# Side-chain swaps in a minibinder against a DUF433 domain-containing protein

Target, a DUF433 domain-containing protein: MRLSERITFNPLVMGGRPCIRGTRITVGTILNQLRFQTPAEILRDYPELESEDIDAALEYAVFLAEEREVAV

Starting binder: SNKLENMTAEELKEFYKKRFNEFMKFLRTEIRKRLRKKKKARNGGEVDEEEVEKEVDEVMGAVFKEYGPEFIENYKKLIEKAEKREAKKKAQ

The predicted pose of the binder on its target:
């Protein structure tokens, strides 16, 4: 599976953790907020995000599982 | 939009308890959709639903292994912050 172009790994931003491109919002932050908020509520509270960014975070979760299966 | 910041610690605990099942259902549904799409694109056809559900379980496991500690820590901080607000109000 190919990782979305919306996910960036920049060592100068959030210690290189996966972030939404152009922001300091990590994938982990989006997944954490989904525990308490709907996607619509997140987009309301984080105006720099688009619905596609939430989609990208969810795609990263699938990518993460594939990486764990390959890693030894 | 800041409803979590206005909740007491007990309200936050009850809110999370009620929302946990909805969150789990939402996450599984979104993962399933993406795995189904991936499998259709790869094979151009039918999807083995038993295999999909097995992979959904694997993805859920990976998510919670990777992010579970952060989820717990963030929850504890929200509760602690609410308890501090409540204590500050009582001192006034």
């Amino acid at each position: 599976m190919r990782l979305s172009e919306r996910i960036t790994f920049n060592p100068l931003v959030m210690g290189g953790r996966p972030c939404i491109r152009g922001t300091r919002i990590t994938v982990g932050t989006i997944l954490n907020q989904l525990r308490f908020q709907t996607p619509a509520e997140i987009l309301r509270d984080y105006p720099e995000l688009e619905s596609e960014d939430i989609d990208a975070a969810l795609e990263y979760a699938v990518f993460l599982a594939e990486e764990r299966e390959v890693a030894v | 939009s800041n409803k979590l910041e206005n909740m007491t610690a007990e309200e936050l605990k009850e809110f999370y308890k009620k929302r946990f099942n909805e969150f789990m259902k939402f996450l599984r549904t979104e993962i399933r959709k993406r795995l189904r799409k991936k499998k259709k694109a790869r094979n151009g056809g039918e999807v083995d639903e038993e295999e999909v559900e097995k992979e959904v379980d694997e993805v859920m496991g990976a998510v919670f292994k990777e992010y579970g500690p952060e989820f717990i820590e963030n929850y504890k901080k929200l509760i602690e912050k609410a308890e501090k607000r409540e204590a500050k109000k009582k001192a006034q």

All structures and binding effects described here were computed rather than observed.

## 1. S1H/V59W/N74Y

In the starting binder, the initial baseline, S1 grazed target Q37 and D45. In the second helix, V59 packed against target A61, V62 and A65, and N74 hydrogen-bonded to target N32. With these swaps, predicted binding fell sharply. No reliable complex emerged; tryptophan may have been too large for the valine's place, though no swap was isolated.

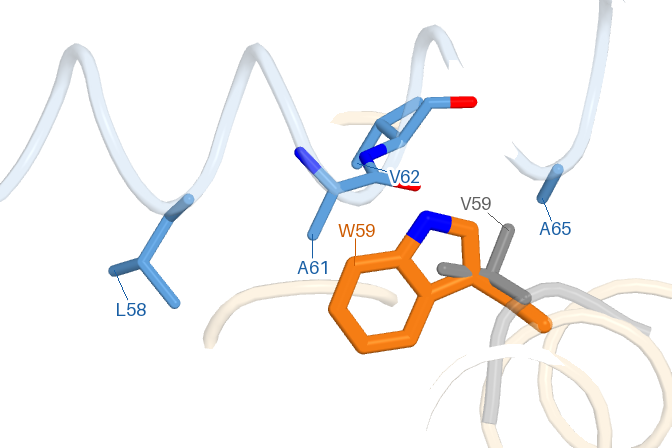
V59W beside target L58, A61, V62 and A65, with the old side chain gray, the new one orange and target residues blue. Each close-up shows one of several predicted models, with close polar atoms joined by dashes; the text follows the consensus of the predictions, so the two can differ.

## 2. F23L/E30Q/E66R

The binder's F23 rested on target L34 and R35, its E30 touched target L58, and its E66 lay against target L64 while salt-bridging to target R68. The variant was predicted to be far less able to bind. Its placement was uncertain, perhaps because arginine would turn the attraction to target R68 into repulsion.

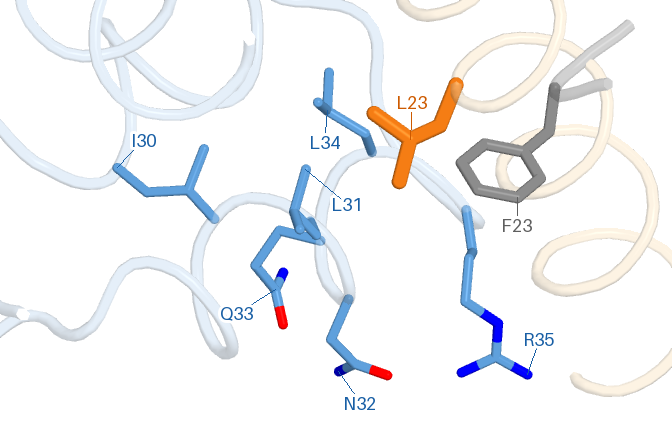
F23L, laid onto the baseline pose, near target L31, L34 and R35.

## 3. E66P/Y75L

This design replaced the same bridging glutamate together with the binder's Y75, which only brushed target R35. The swaps greatly reduced predicted affinity. The binder found no dependable pose, plausibly because proline both removes the charge and disrupts helical backbone hydrogen bonding.

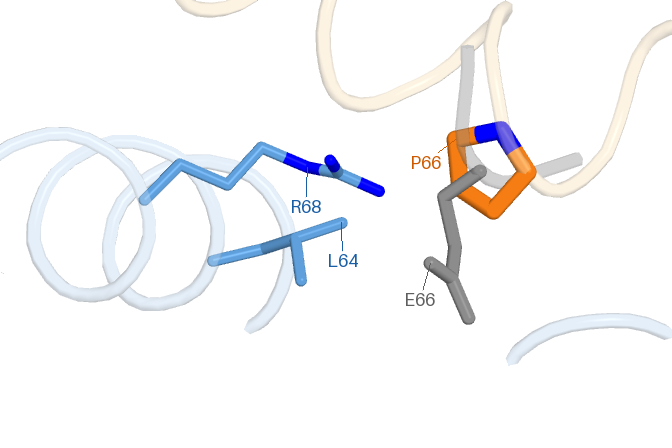
E66P, laid onto the baseline pose, with target L64 and R68.

## 4. R19Q/E70D/N74W

Binder R19 lightly touched target R35, binder E70 skirted target G28 and T29, and binder N74 hydrogen-bonded to target N32. The variant was modelled as a severely compromised binder. It could not be placed with confidence. Tryptophan may have fitted poorly beside target N32, but the other swaps could also have contributed.

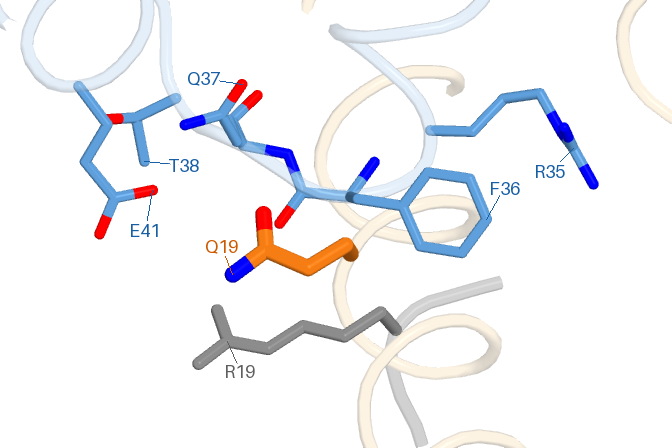
R19Q, laid onto the baseline pose, near target R35, F36 and Q37.

## 5. L4R/R34K/A62F

The binder's loop residue L4 packed on target F36. Its first-helix R34 salt-bridged to target D55 and E59 and leaned on target L58, while its A62 faced target A65. This set was predicted to underperform the baseline by a wide margin. No trustworthy arrangement resulted, possibly because phenylalanine crowded a spot where two alanines had met.

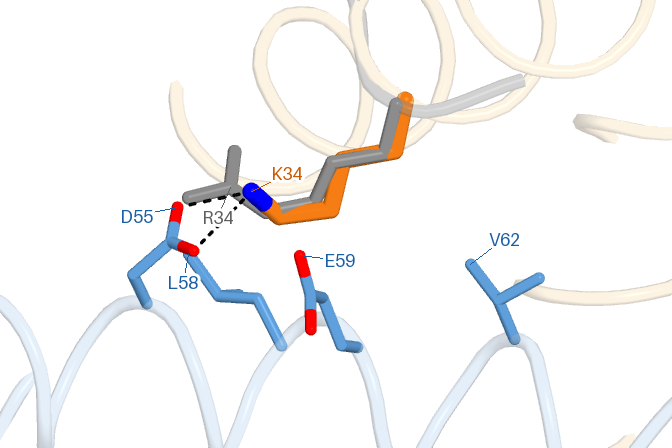
R34K with target D55, L58, E59 and V62.

## 6. E66D/L78F

These swaps shortened the binder glutamate that paired with target R68 and enlarged binder L78, which lay on target F36. Predicted binding dropped steeply. The pose became unreliable. Although aspartate keeps the charge, it may have been too short to reach target R68 while covering target L64.

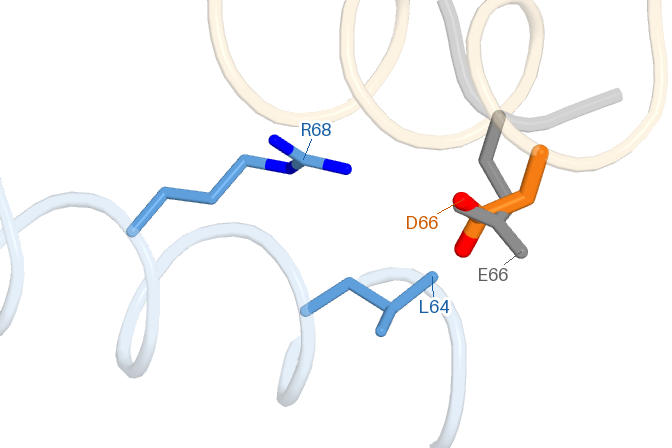
E66D with target L64 and R68.

## 7. L4R/L78F

Both binder leucines had packed against target F36. The variant was expected to be less able to bind than the baseline. Binder R4 barely reached that ring and F78 made no lasting contact. Binder F15 and N74 also lost their packing on target F36 and N32, respectively, although binder A62 gained target L64.

Poorer coverage of target F36 probably explained the decline. Because a pose survived here, the other swaps in designs 5 and 6 likely contributed to those larger losses.

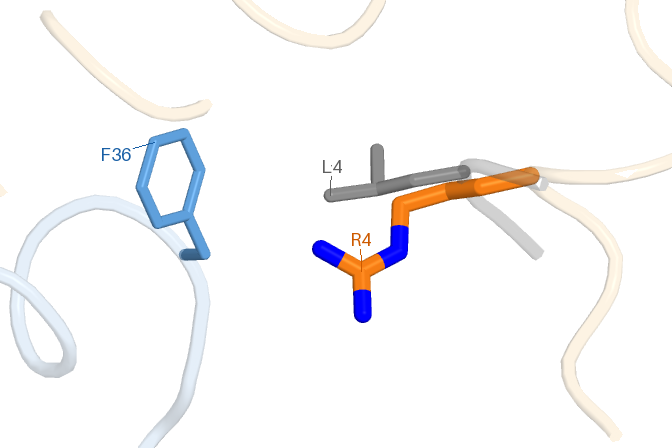
L4R beside target F36, with the old binder laid onto the new pose.

## 8. R34I/K37A

Binder R34 had paired with target D55 and E59 and packed on target L58, whereas binder K37 had no steady partner. The swaps enhanced predicted affinity, and this design became the baseline.

Binder I34 gave up the salt bridges but packed against target M1, L58, E59 and V62, while A37 stayed clear of the target. Burying a largely nonpolar patch was probably worth more than the ion pairs, for which water competes. Alanine may also have helped by stabilizing the binder's helix.

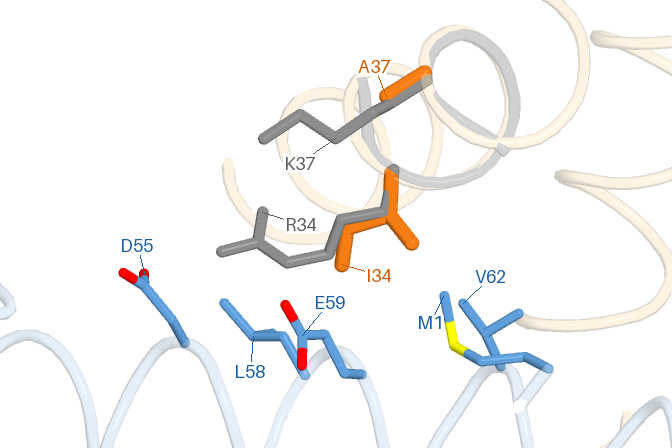
R34I/K37A with target M1, D55, L58, E59 and V62.

## 9. F26L/Y67L/E70F

Binder F26 covered target L34 and P39, binder Y67 covered target G28 and L31, and binder E70 grazed target R17. The variant behaved in the model as a much poorer binder. No convincing complex formed, perhaps because the leucines could not fill the space left by the aromatic rings.

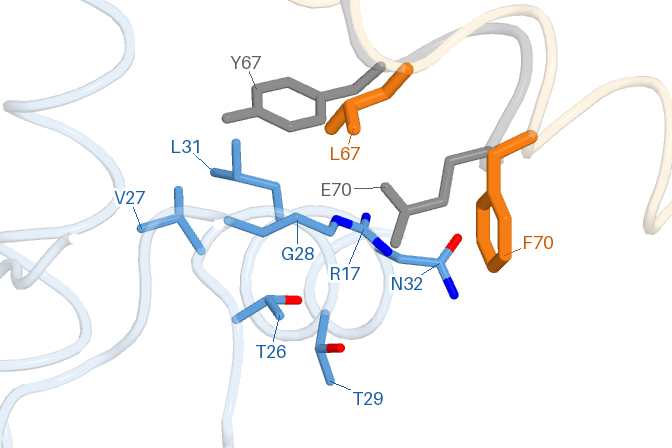
Y67L/E70F near target R17, G28, T29 and L31.

## 10. F15L/G61S/F71L

The binder's F15 touched target F36, and its G61 barely met target R68. Its F71 packed on target L31, N32 and R35, with a backbone hydrogen bond to that arginine. Against the baseline, this set was predicted to fare far worse. The binding mode was left undefined, with the loss of the broadly engaged F71 ring a plausible cause.

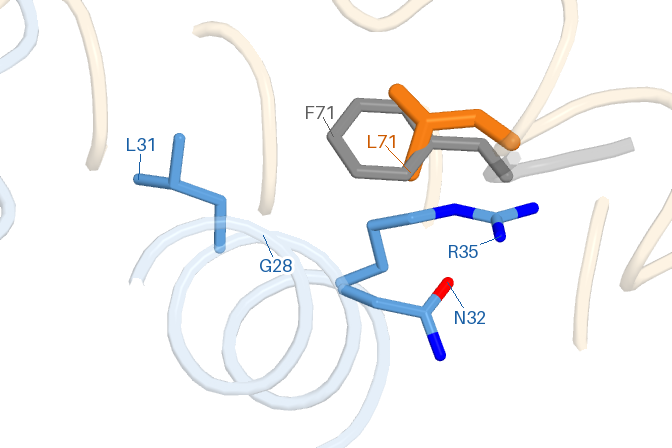
F71L with target G28, L31, N32 and R35.

## 11. L27I/K38F/E58V

Binder L27 brushed target L58, binder K38 packed on target M1 and salt-bridged to target E66, and binder E58 sat near the like-charged target E69. With these swaps, computed binding went down heavily. No pose was well supported. Losing the lysine's ion pair may have outweighed any relief from removing the glutamate.

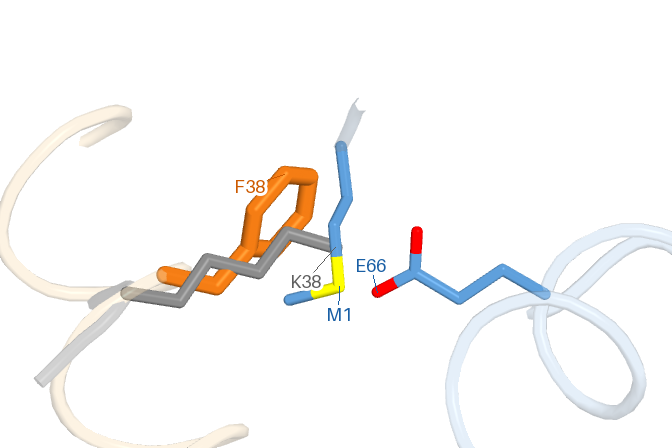
K38F with target M1 and E66.

## 12. F23Y/E30Q/G61L

Binder F23 lay on target L34 and R35, binder E30 touched target L58 near the acidic target D55, and binder G61 skimmed target R68. The variant was predicted to be much less able to bind.

Binder Y23 kept its packing and added a hydrogen bond to the backbone of target L31, and Q30 still touched target L58. Binder L61 had no stable contact, and L78 left target F36. These modest changes did not explain so large a decline.

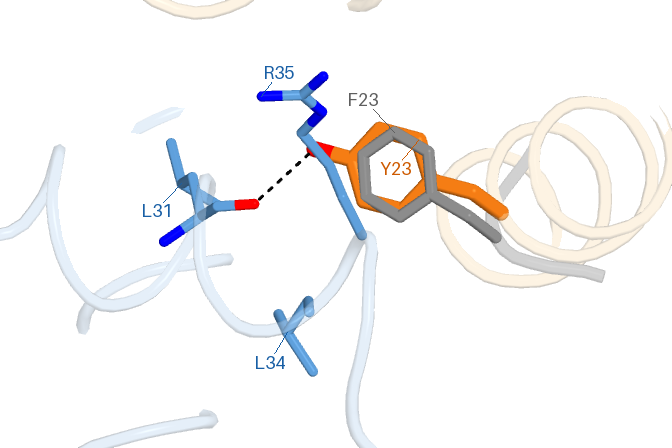
F23Y with target L31, L34 and R35.

## 13. E58K/N74F/Y75D

In the binder's second helix, E58 faced the like charge of target E69, N74 hydrogen-bonded to target N32, and Y75 scarcely touched target R35. The swaps raised predicted affinity and were carried forward as the new baseline.

Binder K58 now salt-bridged to target E69, and D75 to target R35. Binder F74 traded the hydrogen bond for packing on target N32 and F36. Elsewhere, binder I31 gained target V62 and L78 lost target F36. Better charge matching and aromatic packing probably helped, though their shares could not be separated. The result also cautioned against blaming the losses in designs 1 and 4 simply on a ring at binder position 74.

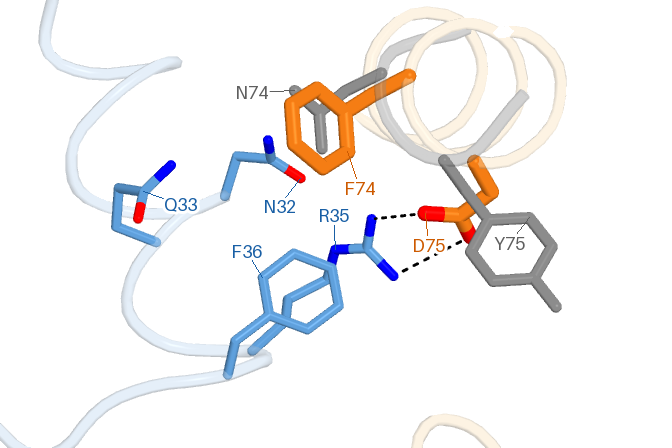
N74F/Y75D with target N32, Q33, R35 and F36.

## 14. Y16T/E73A

Binder Y16 packed on target F36, while binder E73 had no regular contact. The variant was modelled as roughly equivalent to the baseline and was not retained. Binder T16 still reached target F36 and A73 remained free, suggesting that a small side chain could maintain this contact.

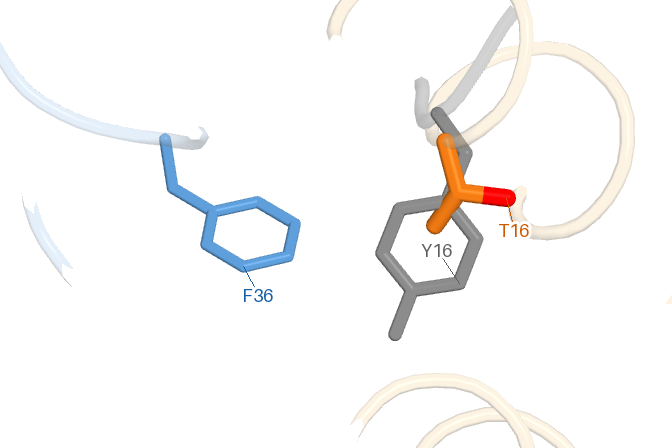
Y16T beside target F36.

## 15. F15T/E86D

Binder F15 also rested on target F36, whereas binder E86 did not steadily engage the target. This pair was predicted to approximately match the baseline, which was kept. Neither new residue held a contact, but binder R19 gained a hydrogen bond to the backbone of target F36, possibly offsetting the lost packing.

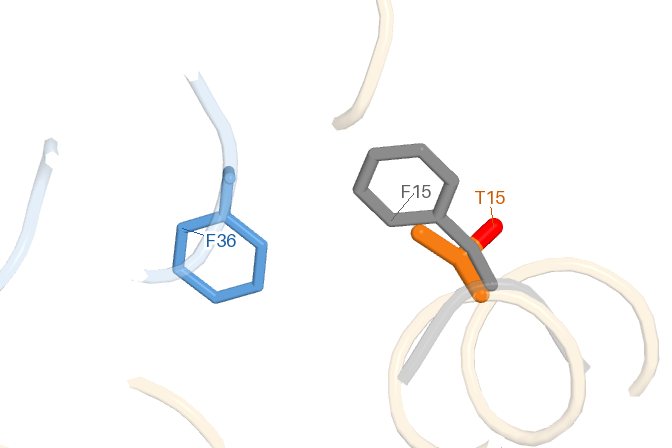
F15T beside target F36.

## 16. I34L/F71V

Binder I34 packed on target L58, E59 and V62, and binder F71 spanned target L31, N32 and R35. Predicted binding declined drastically, and no credible pose remained. As in design 10, a smaller aliphatic residue may have failed to replace the ring, although leucine's different branching at binder position 34 could also have mattered.

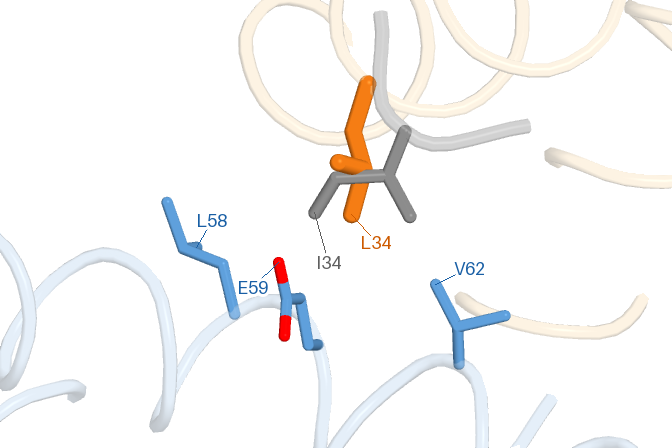
I34L with target L58, E59 and V62.

## 17. F15D/K38R

These swaps altered binder F15, on target F36, and binder K38, which touched target M1 and paired with target E66. The variant was expected to bind about as well as the baseline, which stayed unchanged.

Binder R38 preserved the lysine's contacts, consistent with either long cation serving there. Binder D15 lost target F36, R19 again hydrogen-bonded to that residue's backbone, and L35 slipped off target V62. The ring at binder position 15 thus appeared dispensable in this background.

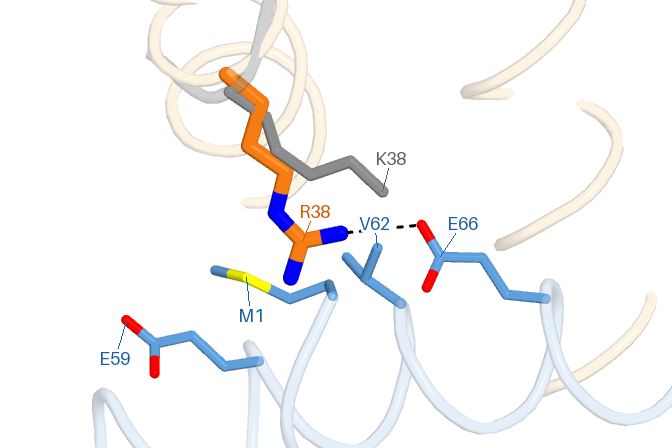
K38R with target M1, E59, V62 and E66.

## 18. Y16Q/F23M

Binder Y16 lay against target F36, and binder F23 against target L34 and R35. The swaps reduced predicted affinity and were not kept.

Binder Q16 lost steady contact, and M23 shifted to target R35 and F36. The binder's M24, L27 and E30 picked up target R35, L34 and P39, respectively, but its F26 left target L34 and P39, and its I31 left target V62. The first helix seemed to have slid into a less favorable position, perhaps for want of the F23 ring.

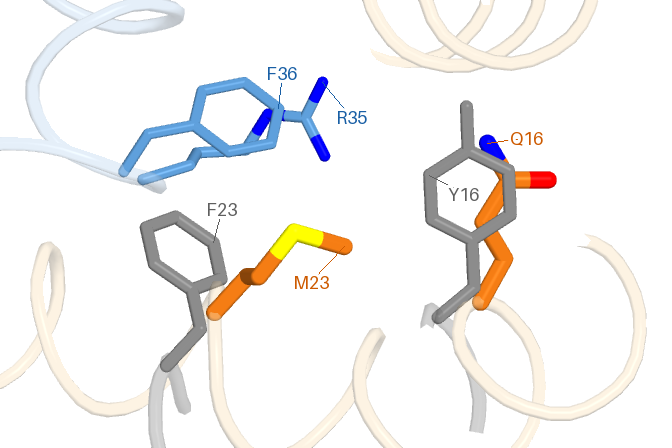
Y16Q/F23M with target R35 and F36, the old binder laid onto the new pose.

## The final design and the target's preferences

Design 13 was the best overall. Carrying R34I/K37A/E58K/N74F/Y75D, it had a confidently modelled interface and was predicted to bind far better than the starting binder.

Final binder: SNKLENMTAEELKEFYKKRFNEFMKFLRTEIRKILRAKKKARNGGEVDEEEVEKEVDKVMGAVFKEYGPEFIEFDKKLIEKAEKREAKKKAQ

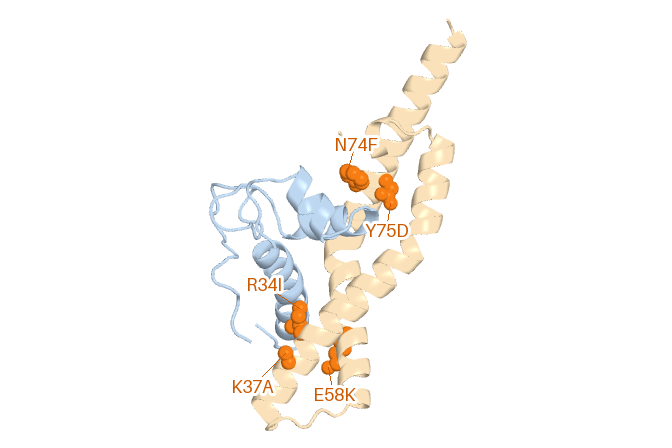
The final complex, with the target pale blue, the binder pale orange and side chains that differ from the start as orange spheres.

The predictions favored a nonpolar core on the target's helices. Binder F23, F26, Y67 and F71 supplied rings over target G28, L31, N32, L34, R35 and P39, and F74 extended this cover to target F36. Binder I31, I34, L35, V59 and A62 provided aliphatic packing across target L58, A61, V62 and A65.

Around that core, they favored complementary charges: binder K38 or R38 for target E66, K58 for target E69, E66 for target R68, and D75 for target R35. Binder positions 15 and 16 were more permissive, each accepting threonine with little predicted change.

Since swaps always came in groups, the warnings rest on inference. The predictions argued against replacing binder E66, even with aspartate, exchanging the core phenylalanines or Y67 for other side chains, putting bulky rings at binder positions 59 and 62, and removing the positive charge at binder position 38.